The target is human myosin phosphatase Rho-interacting protein (MPRIP).

Target sequence: KPIYGGWLLLAPDGTDFDNPVHRSRKWQRRFFILYEHGLLRYALDEMPTTLPQGTINMNQCTDVVDGEGRTGQKFSLCILTPEKEHFIRAETKEIVSGWLEMLMVYPR

Starting antibody Fv, numbered sequentially along each chain: VH: EVQLVESGGGLVQPGRSLRLSCAASGFTFSSYAMHWVRQAPGKGLEWVSTISGNGYMTYYADSVEGRFTISRDNAKNSLYLQMNSLRAEDTAVYYCAKDYHYEENYFDSWGQGTLVTVSS VL: DIQMTQSPSSLSASVGDRVTITCRASESIASHLAWYQQKPGKAPKLLIYAASTLQSGVPSRFSGSGSGTDFTLTISSLQPEDVATYYCQQYDYWPLTFGQGTKVEIK

Modelled complex:
């Protein structure tokens, strides 16, 4: 059952923010849906039936932190899991704050 | 039918300002990123600026950052480019372009362009 | 910035000829490449996006291929109305960048 959703910008997998070329790489616009059991999925459009581009298991999330220091981008978050780091970015402070509130209950 | 009509071009002296407008119709304007692309006489295409559908995200080419400001008024279906501190190298036809989708950053519809000439 | 290099800069071919234009990116751009046609005095027109997907309304004699750094636009049988300058554009990195253009003429 979905409990939150919205459009965000996602850094492509394998982006290294210390590499100058990668710092200019276009972030991917994806529709994110957070489900009741901690599955965070993202896809190319807002239809829940669209095949997801990927998922993040928030139950395995170790931290959700401000991303500006790592990414150089305002309104960005870093979602840390044992498998990899995910970087998301919102268009406004209000949007990123809403996502942080929803996501920061999961780490530990 | 998608229509994009640019206006506001003209002859201006270096250092002066000019504001370009683009009137949009035939699609839900607020759902699409919009772009300015320019072409100097006899030269190729150069991307200038992009603005997201809701107007909160803006991007600029290095050559214009700090001097040009992209904006939009979704209530009026209009896109703008405020060009300050104009230089001779800004001389070009300026095209308004519609993103294919929300923000894919390739352009499925273009206006006919408006000529900006910066000369003493 | 991602440099987009087109080849050739210009070409002349006969009606009915197969025409091939290449575009090389300085870094991998996956399949995030579009091709545009611009006729003299006109705005550009989108032909192909995602390297190989033909835009609606574009004649089937146009096709695109490639991924990574090397891309090709092909006109299978050149027609008089295909006289234009063709540009590739990458949309994987900021800033968005175009190739320098390839001018196609009829001999």
């Amino acid at each position: 059952k979905p409990i939150y959703g919205g459009w965000l910008l996602l850094a492509p997998d394998g982006t290294d923010f210390d590499n100058p070329v990668h710092r200019s790489r276009k972030w991917q616009r994806r529709f994110f849906i957070l489900y009741e059991h901690g599955l965070l999925r993202y896809a190319l459009d807002e239809m829940p039936t669209t095949l997801p581009q990927g998922t993040i298991n928030m139950n395995q999330c170790t931290d959700v932190v401000d991303g500006e220091g790592r990414t150089g981008q305002k309104f960005s978050l870093c979602i840390l899991t044992p498998e990899k780091e995910h970087f998301i970015r919102a268009e406004t402070k209000e949007i990123v704050s809403g996502w942080l509130e929803m996501l920061m209950v999961y780490p530990r | 039918e998608v229509q994009l009509v640019e206006s506001g071009g003209g002859l201006v002296q270096p250092g002066r300002s000019l504001r370009l407008s683009c009137a949009a119709s035939g699609f839900t304007f607020s759902s699409y990123a919009m772009h300015w692309v320019r072409q100097a006489p006899g030269k190729g295409l150069e991307w200038v600026s992009t603005i997201s559908g809701n107007g909160y995200m803006t991007y600029y080419a290095d050559s214009v950052e700090g001097r040009f400001t992209i904006s939009r008024d979704n209530a009026k279906n209009s896109l703008y480019l405020q060009m300050n501190s104009l230089r001779a190298e800004d001389t070009a036809v300026y095209y308004c372009a519609k993103d294919y989708h929300y923000e894919e950053n390739y352009f499925d519809s273009w206006g006919q362009g408006t000529l900006v000439t910066v000369s003493s | 910035d991602i440099q987009m290099t087109q080849s050739p800069s210009s070409l002349s071919a006969s009606v009915g000829d197969r025409v091939t234009i290449t575009c090389r990116a300085s870094e991998s751009i996956a399949s995030h490449l579009a091709w545009y046609q611009q006729k003299p005095g006109k705005a550009p027109k989108l032909l192909i996006y995602a390297a190989s997907t033909l835009q609606s309304g574009v004649p089937s004699r146009f096709s695109g291929s490639g991924s990574g750094t090397d891309f090709t636009l092909t006109i299978s049988s050149l027609q008089p109305e295909d006289v234009a300058t063709y540009y590739c554009q990458q949309y994987d990195y900021w800033p968005l960048t175009f190739g320098q253009g390839t001018k196609v003429e009829i001999k």

All structures are models, and all effects on binding are predicted from them rather than measured.

## Design 1: heavy-chain N105W

Heavy-chain N105W, in CDR-H3, is predicted to bind worse than the starting design, which remains the reference. Neither antibody is placed reliably on the target, so contacts cannot explain the cost of the larger side chain.

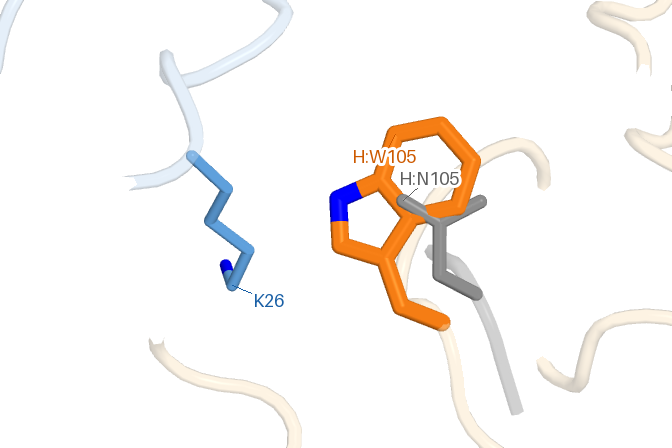
Heavy-chain N105W near target Lys26, with the old side chain in gray, the new one in orange and the target in blue. Each close-up shows one of several predicted models, with close polar atoms joined by dashes; the text follows the consensus of the predictions, so the two can differ.

## Design 2: heavy-chain M57Y

With heavy-chain M57Y, in CDR-H2, predicted binding is reduced. The binding mode is uncertain with either the flexible methionine or the aromatic tyrosine, leaving the cause unknown. Met57 stays.

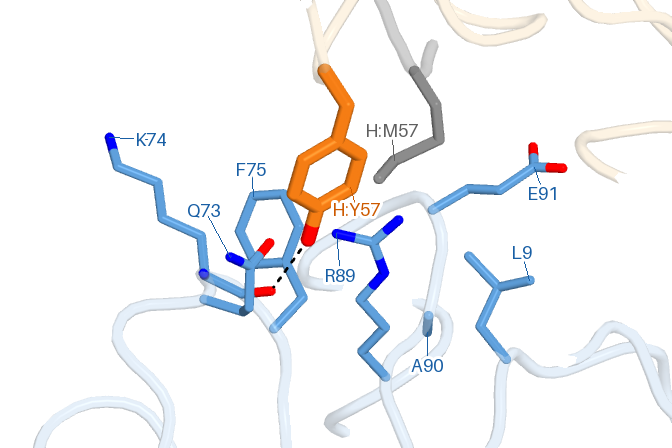
Heavy-chain M57Y with target residues including Leu9, Phe75, Arg89 and Glu91.

## Design 3: heavy-chain N105G

Heavy-chain N105G greatly improves predicted binding, and this design becomes the reference. The complex now has a well-defined arrangement, in which Gly105 only grazes target Lys26. Since asparagine and tryptophan both fare worse, CDR-H3 may need the space or backbone freedom that glycine provides.

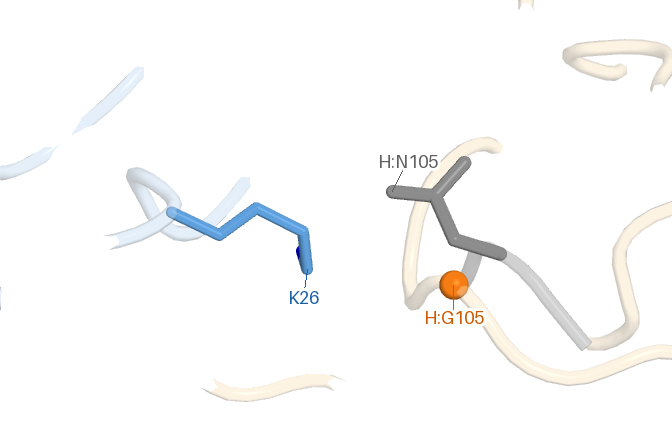
Heavy-chain N105G beside target Lys26.

## Design 4: heavy-chain E103Y

Heavy-chain E103Y, in CDR-H3, is predicted to be very harmful and is not kept. In the reference, Glu103 lies against target Arg29, forms a salt bridge with it and makes a backbone hydrogen bond to target Lys26. With tyrosine, the antibody has no dependable placement. The charge pair probably anchors the loop, outweighing any repulsion from nearby target Glu91.

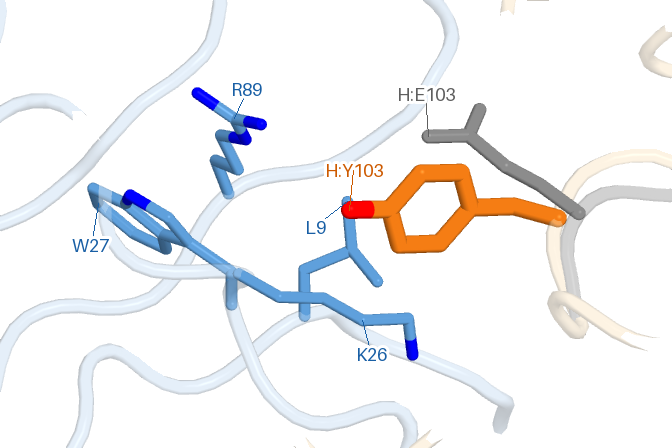
Heavy-chain E103Y, with the old binder superposed on the new pose, and target Leu9, Lys26, Trp27 and Arg89.

## Design 5: heavy-chain Y56N

Heavy-chain Y56N, in CDR-H2, leaves predicted binding essentially unchanged. Tyr56 rests against target Glu91 and Thr92, whereas asparagine scarcely reaches Glu91. Target Glu91 also loses its hydrogen bond with heavy-chain Asn54 and its packing with heavy-chain Met57. A new hydrogen bond from light-chain Tyr93 to target His22 may compensate. The reference keeps Tyr56.

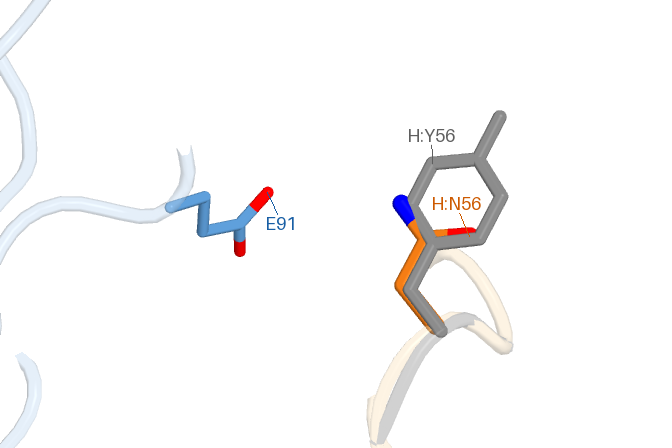
Heavy-chain Y56N near target Glu91, with the old binder superposed on the new pose.

## Design 6: heavy-chain H101S

The modelled interface deteriorates with heavy-chain H101S, in CDR-H3, and the reference stands. His101 packs against target Leu44 and hydrogen-bonds to its backbone, while the shorter serine makes only marginal contact. Elsewhere, heavy-chain Tyr102 gains a hydrogen bond to target Arg29, and light-chain Trp94 loses its backbone hydrogen bond to target Ser24. The looser fit at Leu44 is a plausible cause of the decline.

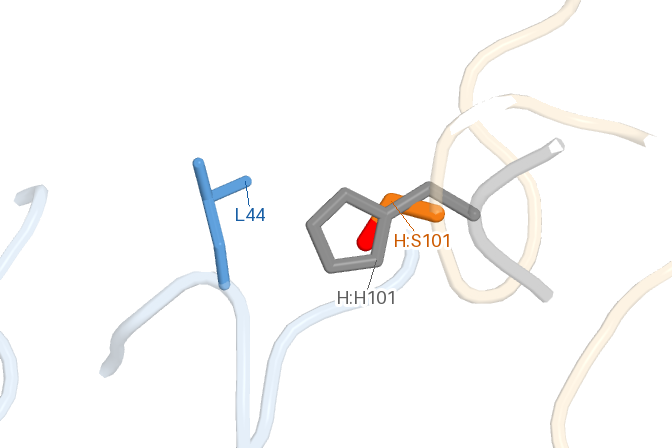
Heavy-chain H101S beside target Leu44.

## Design 7: heavy-chain H101P

Heavy-chain H101P is predicted to bind better and is carried forward. Proline gives up the hydrogen bond to target Leu44 but, unlike serine, still packs against that residue. This suggests that nonpolar contact matters more here than the hydrogen bond. The proline ring may also steady the loop.

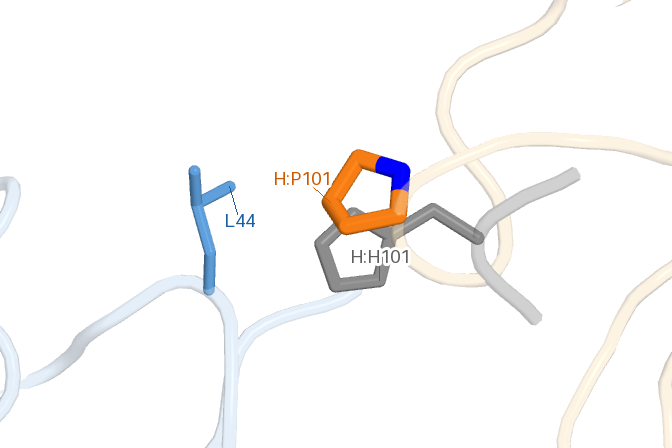
Heavy-chain H101P beside target Leu44.

## Design 8: heavy-chain M57E + light-chain A30W

Predicted binding is improved by heavy-chain M57E + light-chain A30W, and both mutations enter the reference. Heavy-chain Met57 packs against target Glu91; glutamate instead forms a salt bridge with target Arg89, although it lies near the like charge of Glu91. In CDR-L1, light-chain Ala30 hardly reaches target Arg25, whereas the broad tryptophan ring lies against Gly14 and Arg25. Either the charge pair or the added packing could account for the gain, as neither mutation is tested alone.

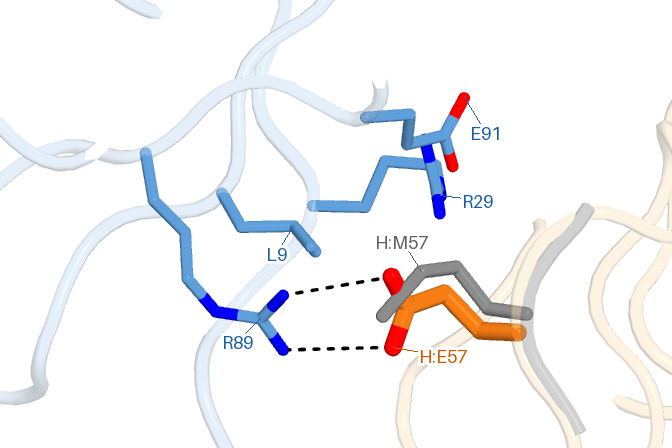
Heavy-chain M57E with target Leu9, Arg29, Arg89 and Glu91.

## Design 9: heavy-chain E103D + E104V

Heavy-chain E103D + E104V is predicted to bind far worse and is discarded. In the reference, Glu103 and Glu104 form salt bridges with target Arg29 and Arg30, respectively, and each makes a backbone hydrogen bond to target Lys26. The mutant cannot be positioned with confidence. Aspartate retains the charge with a shorter reach, while valine removes it and adds branching near the backbone; their separate costs are unresolved.

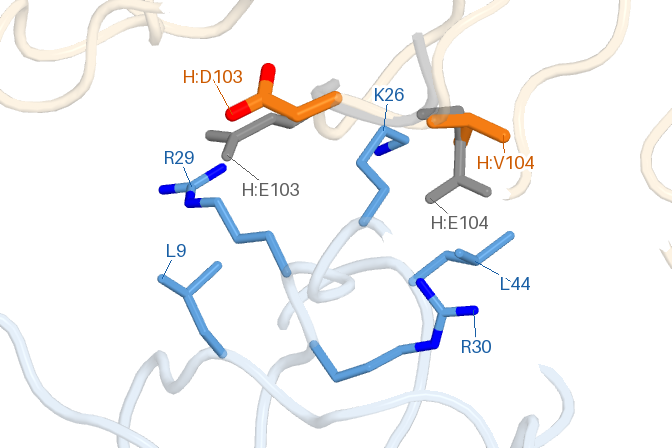
Heavy-chain E103D + E104V with target Leu9, Lys26, Arg29, Arg30 and Leu44.

## Design 10: heavy-chain E104Y

Heavy-chain E104Y sharply reduces predicted binding, so Glu104 stays. Tyrosine preserves the backbone hydrogen bond to target Lys26 but loses the salt bridge with target Arg30, which points to the charge as the important feature. Other contacts shift too: heavy-chain Glu103 approaches the like-charged target Glu91, light-chain Trp30 trades target Arg25 for Asp13, and light-chain Tyr93 no longer packs against target His22.

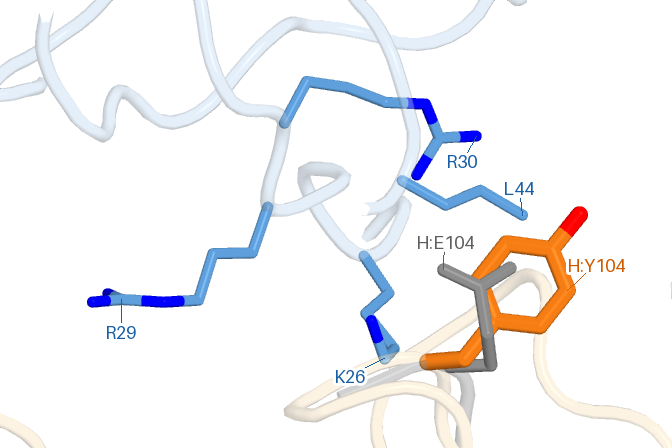
Heavy-chain E104Y with target Lys26, Arg29, Arg30 and Leu44.

## Design 11: heavy-chain N54S + light-chain H32Y

With heavy-chain N54S + light-chain H32Y, the modelled interface improves, giving a new reference. In CDR-H2, serine maintains the hydrogen bond that asparagine makes to target Glu91. In CDR-L1, His32 only brushes target Arg25 and Gln28, whereas the longer tyrosine hydrogen-bonds to Gln28. Light-chain Trp30 also shifts its packing from target Arg25 to Asp13. The new hydrogen bond may contribute, but the gain can be assigned only to the pair of mutations.

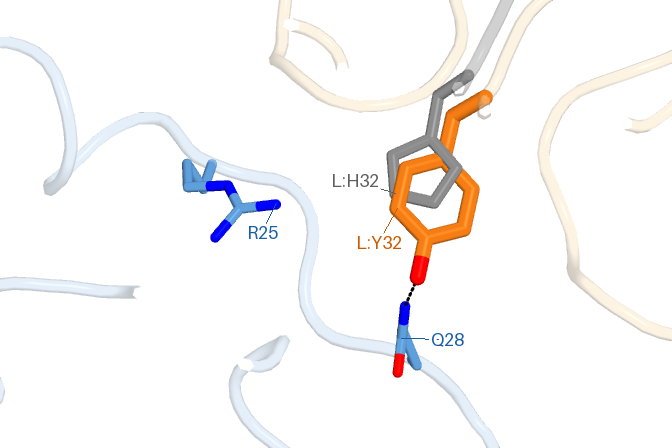
Light-chain H32Y with target Arg25 and Gln28.

## Design 12: light-chain Y32L

Light-chain Y32L is predicted to be harmless but offers no clear gain, and Tyr32 is retained. Leucine cannot hydrogen-bond to target Gln28 and makes little contact with it. Heavy-chain Pro101 also loses its packing against target Leu44, and heavy-chain Glu103 comes close to target Glu91. The neutral outcome is not explained by these changes, and it suggests that the hydrogen bond to Gln28 is dispensable.

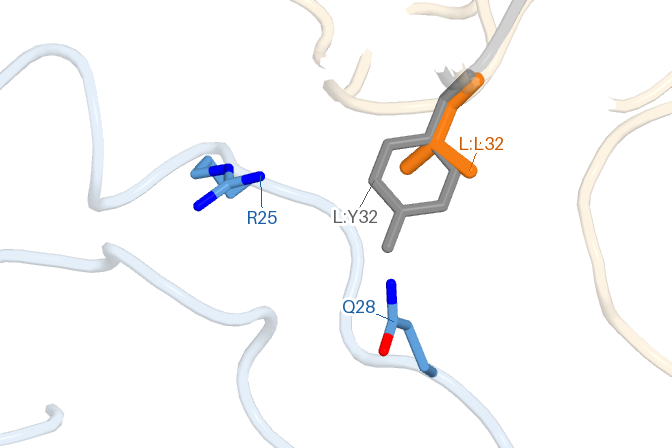
Light-chain Y32L with target Arg25 and Gln28.

## Design 13: light-chain W94Y

After light-chain W94Y, in CDR-L3, predicted binding is about the same. Both aromatic residues lie against target Lys26 and share a backbone-to-backbone hydrogen bond with target Ser24, so the smaller ring appears sufficient. Heavy-chain Glu103 loses its backbone hydrogen bond to Lys26 without evident cost. Trp94 remains in the reference.

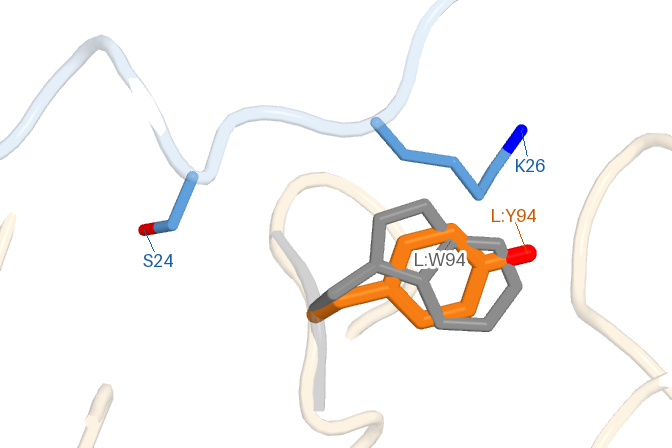
Light-chain W94Y with target Ser24 and Lys26.

## Design 14: heavy-chain P101Y

Heavy-chain P101Y is predicted to bind worse and is not adopted. Tyrosine keeps the packing against target Leu44 and adds a hydrogen bond to target Asp45, so its own contacts do not explain the decline. Heavy-chain Glu103 moves near target Glu91, but that also occurs in design 12 without a penalty. Proline may instead favor a loop shape that histidine, serine and tyrosine support less well.

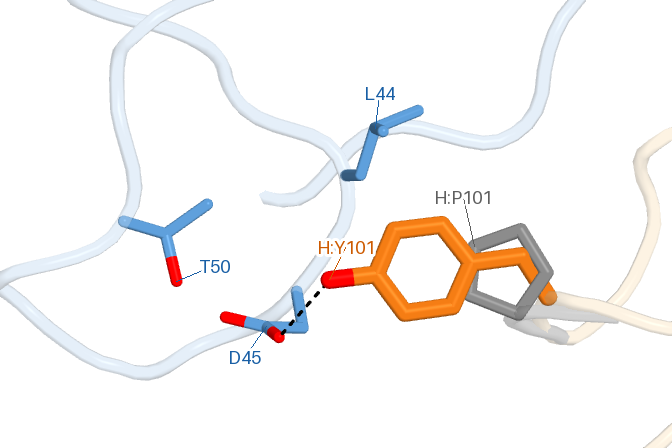
Heavy-chain P101Y with target Leu44, Asp45 and Thr50.

## Final design and target preferences

The best design overall is design 11, which is predicted to bind far better than the start and has a confidently modelled interface. It carries heavy-chain N54S + M57E + H101P + N105G and light-chain A30W + H32Y.

Final sequence: VH: EVQLVESGGGLVQPGRSLRLSCAASGFTFSSYAMHWVRQAPGKGLEWVSTISGSGYETYYADSVEGRFTISRDNAKNSLYLQMNSLRAEDTAVYYCAKDYPYEEGYFDSWGQGTLVTVSS VL: DIQMTQSPSSLSASVGDRVTITCRASESIWSYLAWYQQKPGKAPKLLIYAASTLQSGVPSRFSGSGSGTDFTLTISSLQPEDVATYYCQQYDYWPLTFGQGTKVEIK

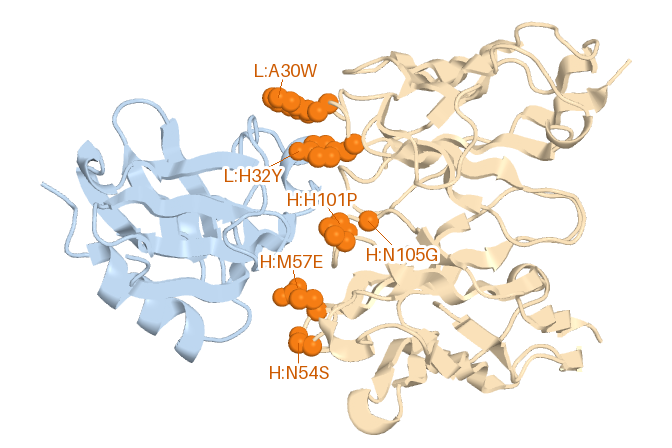
The whole final complex, with the target in pale blue, the binder in pale orange and side chains that differ from the start as orange spheres.

Above all, the predictions favor an acidic CDR-H3 facing the target's basic stretch, with heavy-chain Glu103 and Glu104 paired to target Arg29 and Arg30. Around these glutamates, they favor glycine at heavy-chain position 105 and proline at 101, against target Leu44, possibly for their effects on loop shape. Heavy-chain Tyr102, which is not varied, lies against target Trp7 and Asp45.

In the modelled CDR-H2, heavy-chain Glu57 and Tyr59 supply a salt bridge and a hydrogen bond to target Arg89, while the small polar Ser54 bonds to target Glu91. Light-chain Asp92 pairs with target Arg25, and the aromatic light-chain Trp30, Tyr93 and Trp94 cover target Asp13, Gly14 and much of the segment from Val21 to Lys26. The individual value of these contacts is less certain. Asparagine at heavy-chain position 56, leucine at light-chain position 32 and tyrosine at light-chain position 94 are each tolerated.

The predictions disfavor replacing heavy-chain Glu103 or Glu104 most strongly. Elsewhere in the heavy chain, they argue against asparagine or tryptophan at 105, serine or tyrosine at 101 and, at least in the starting background, tyrosine at 57.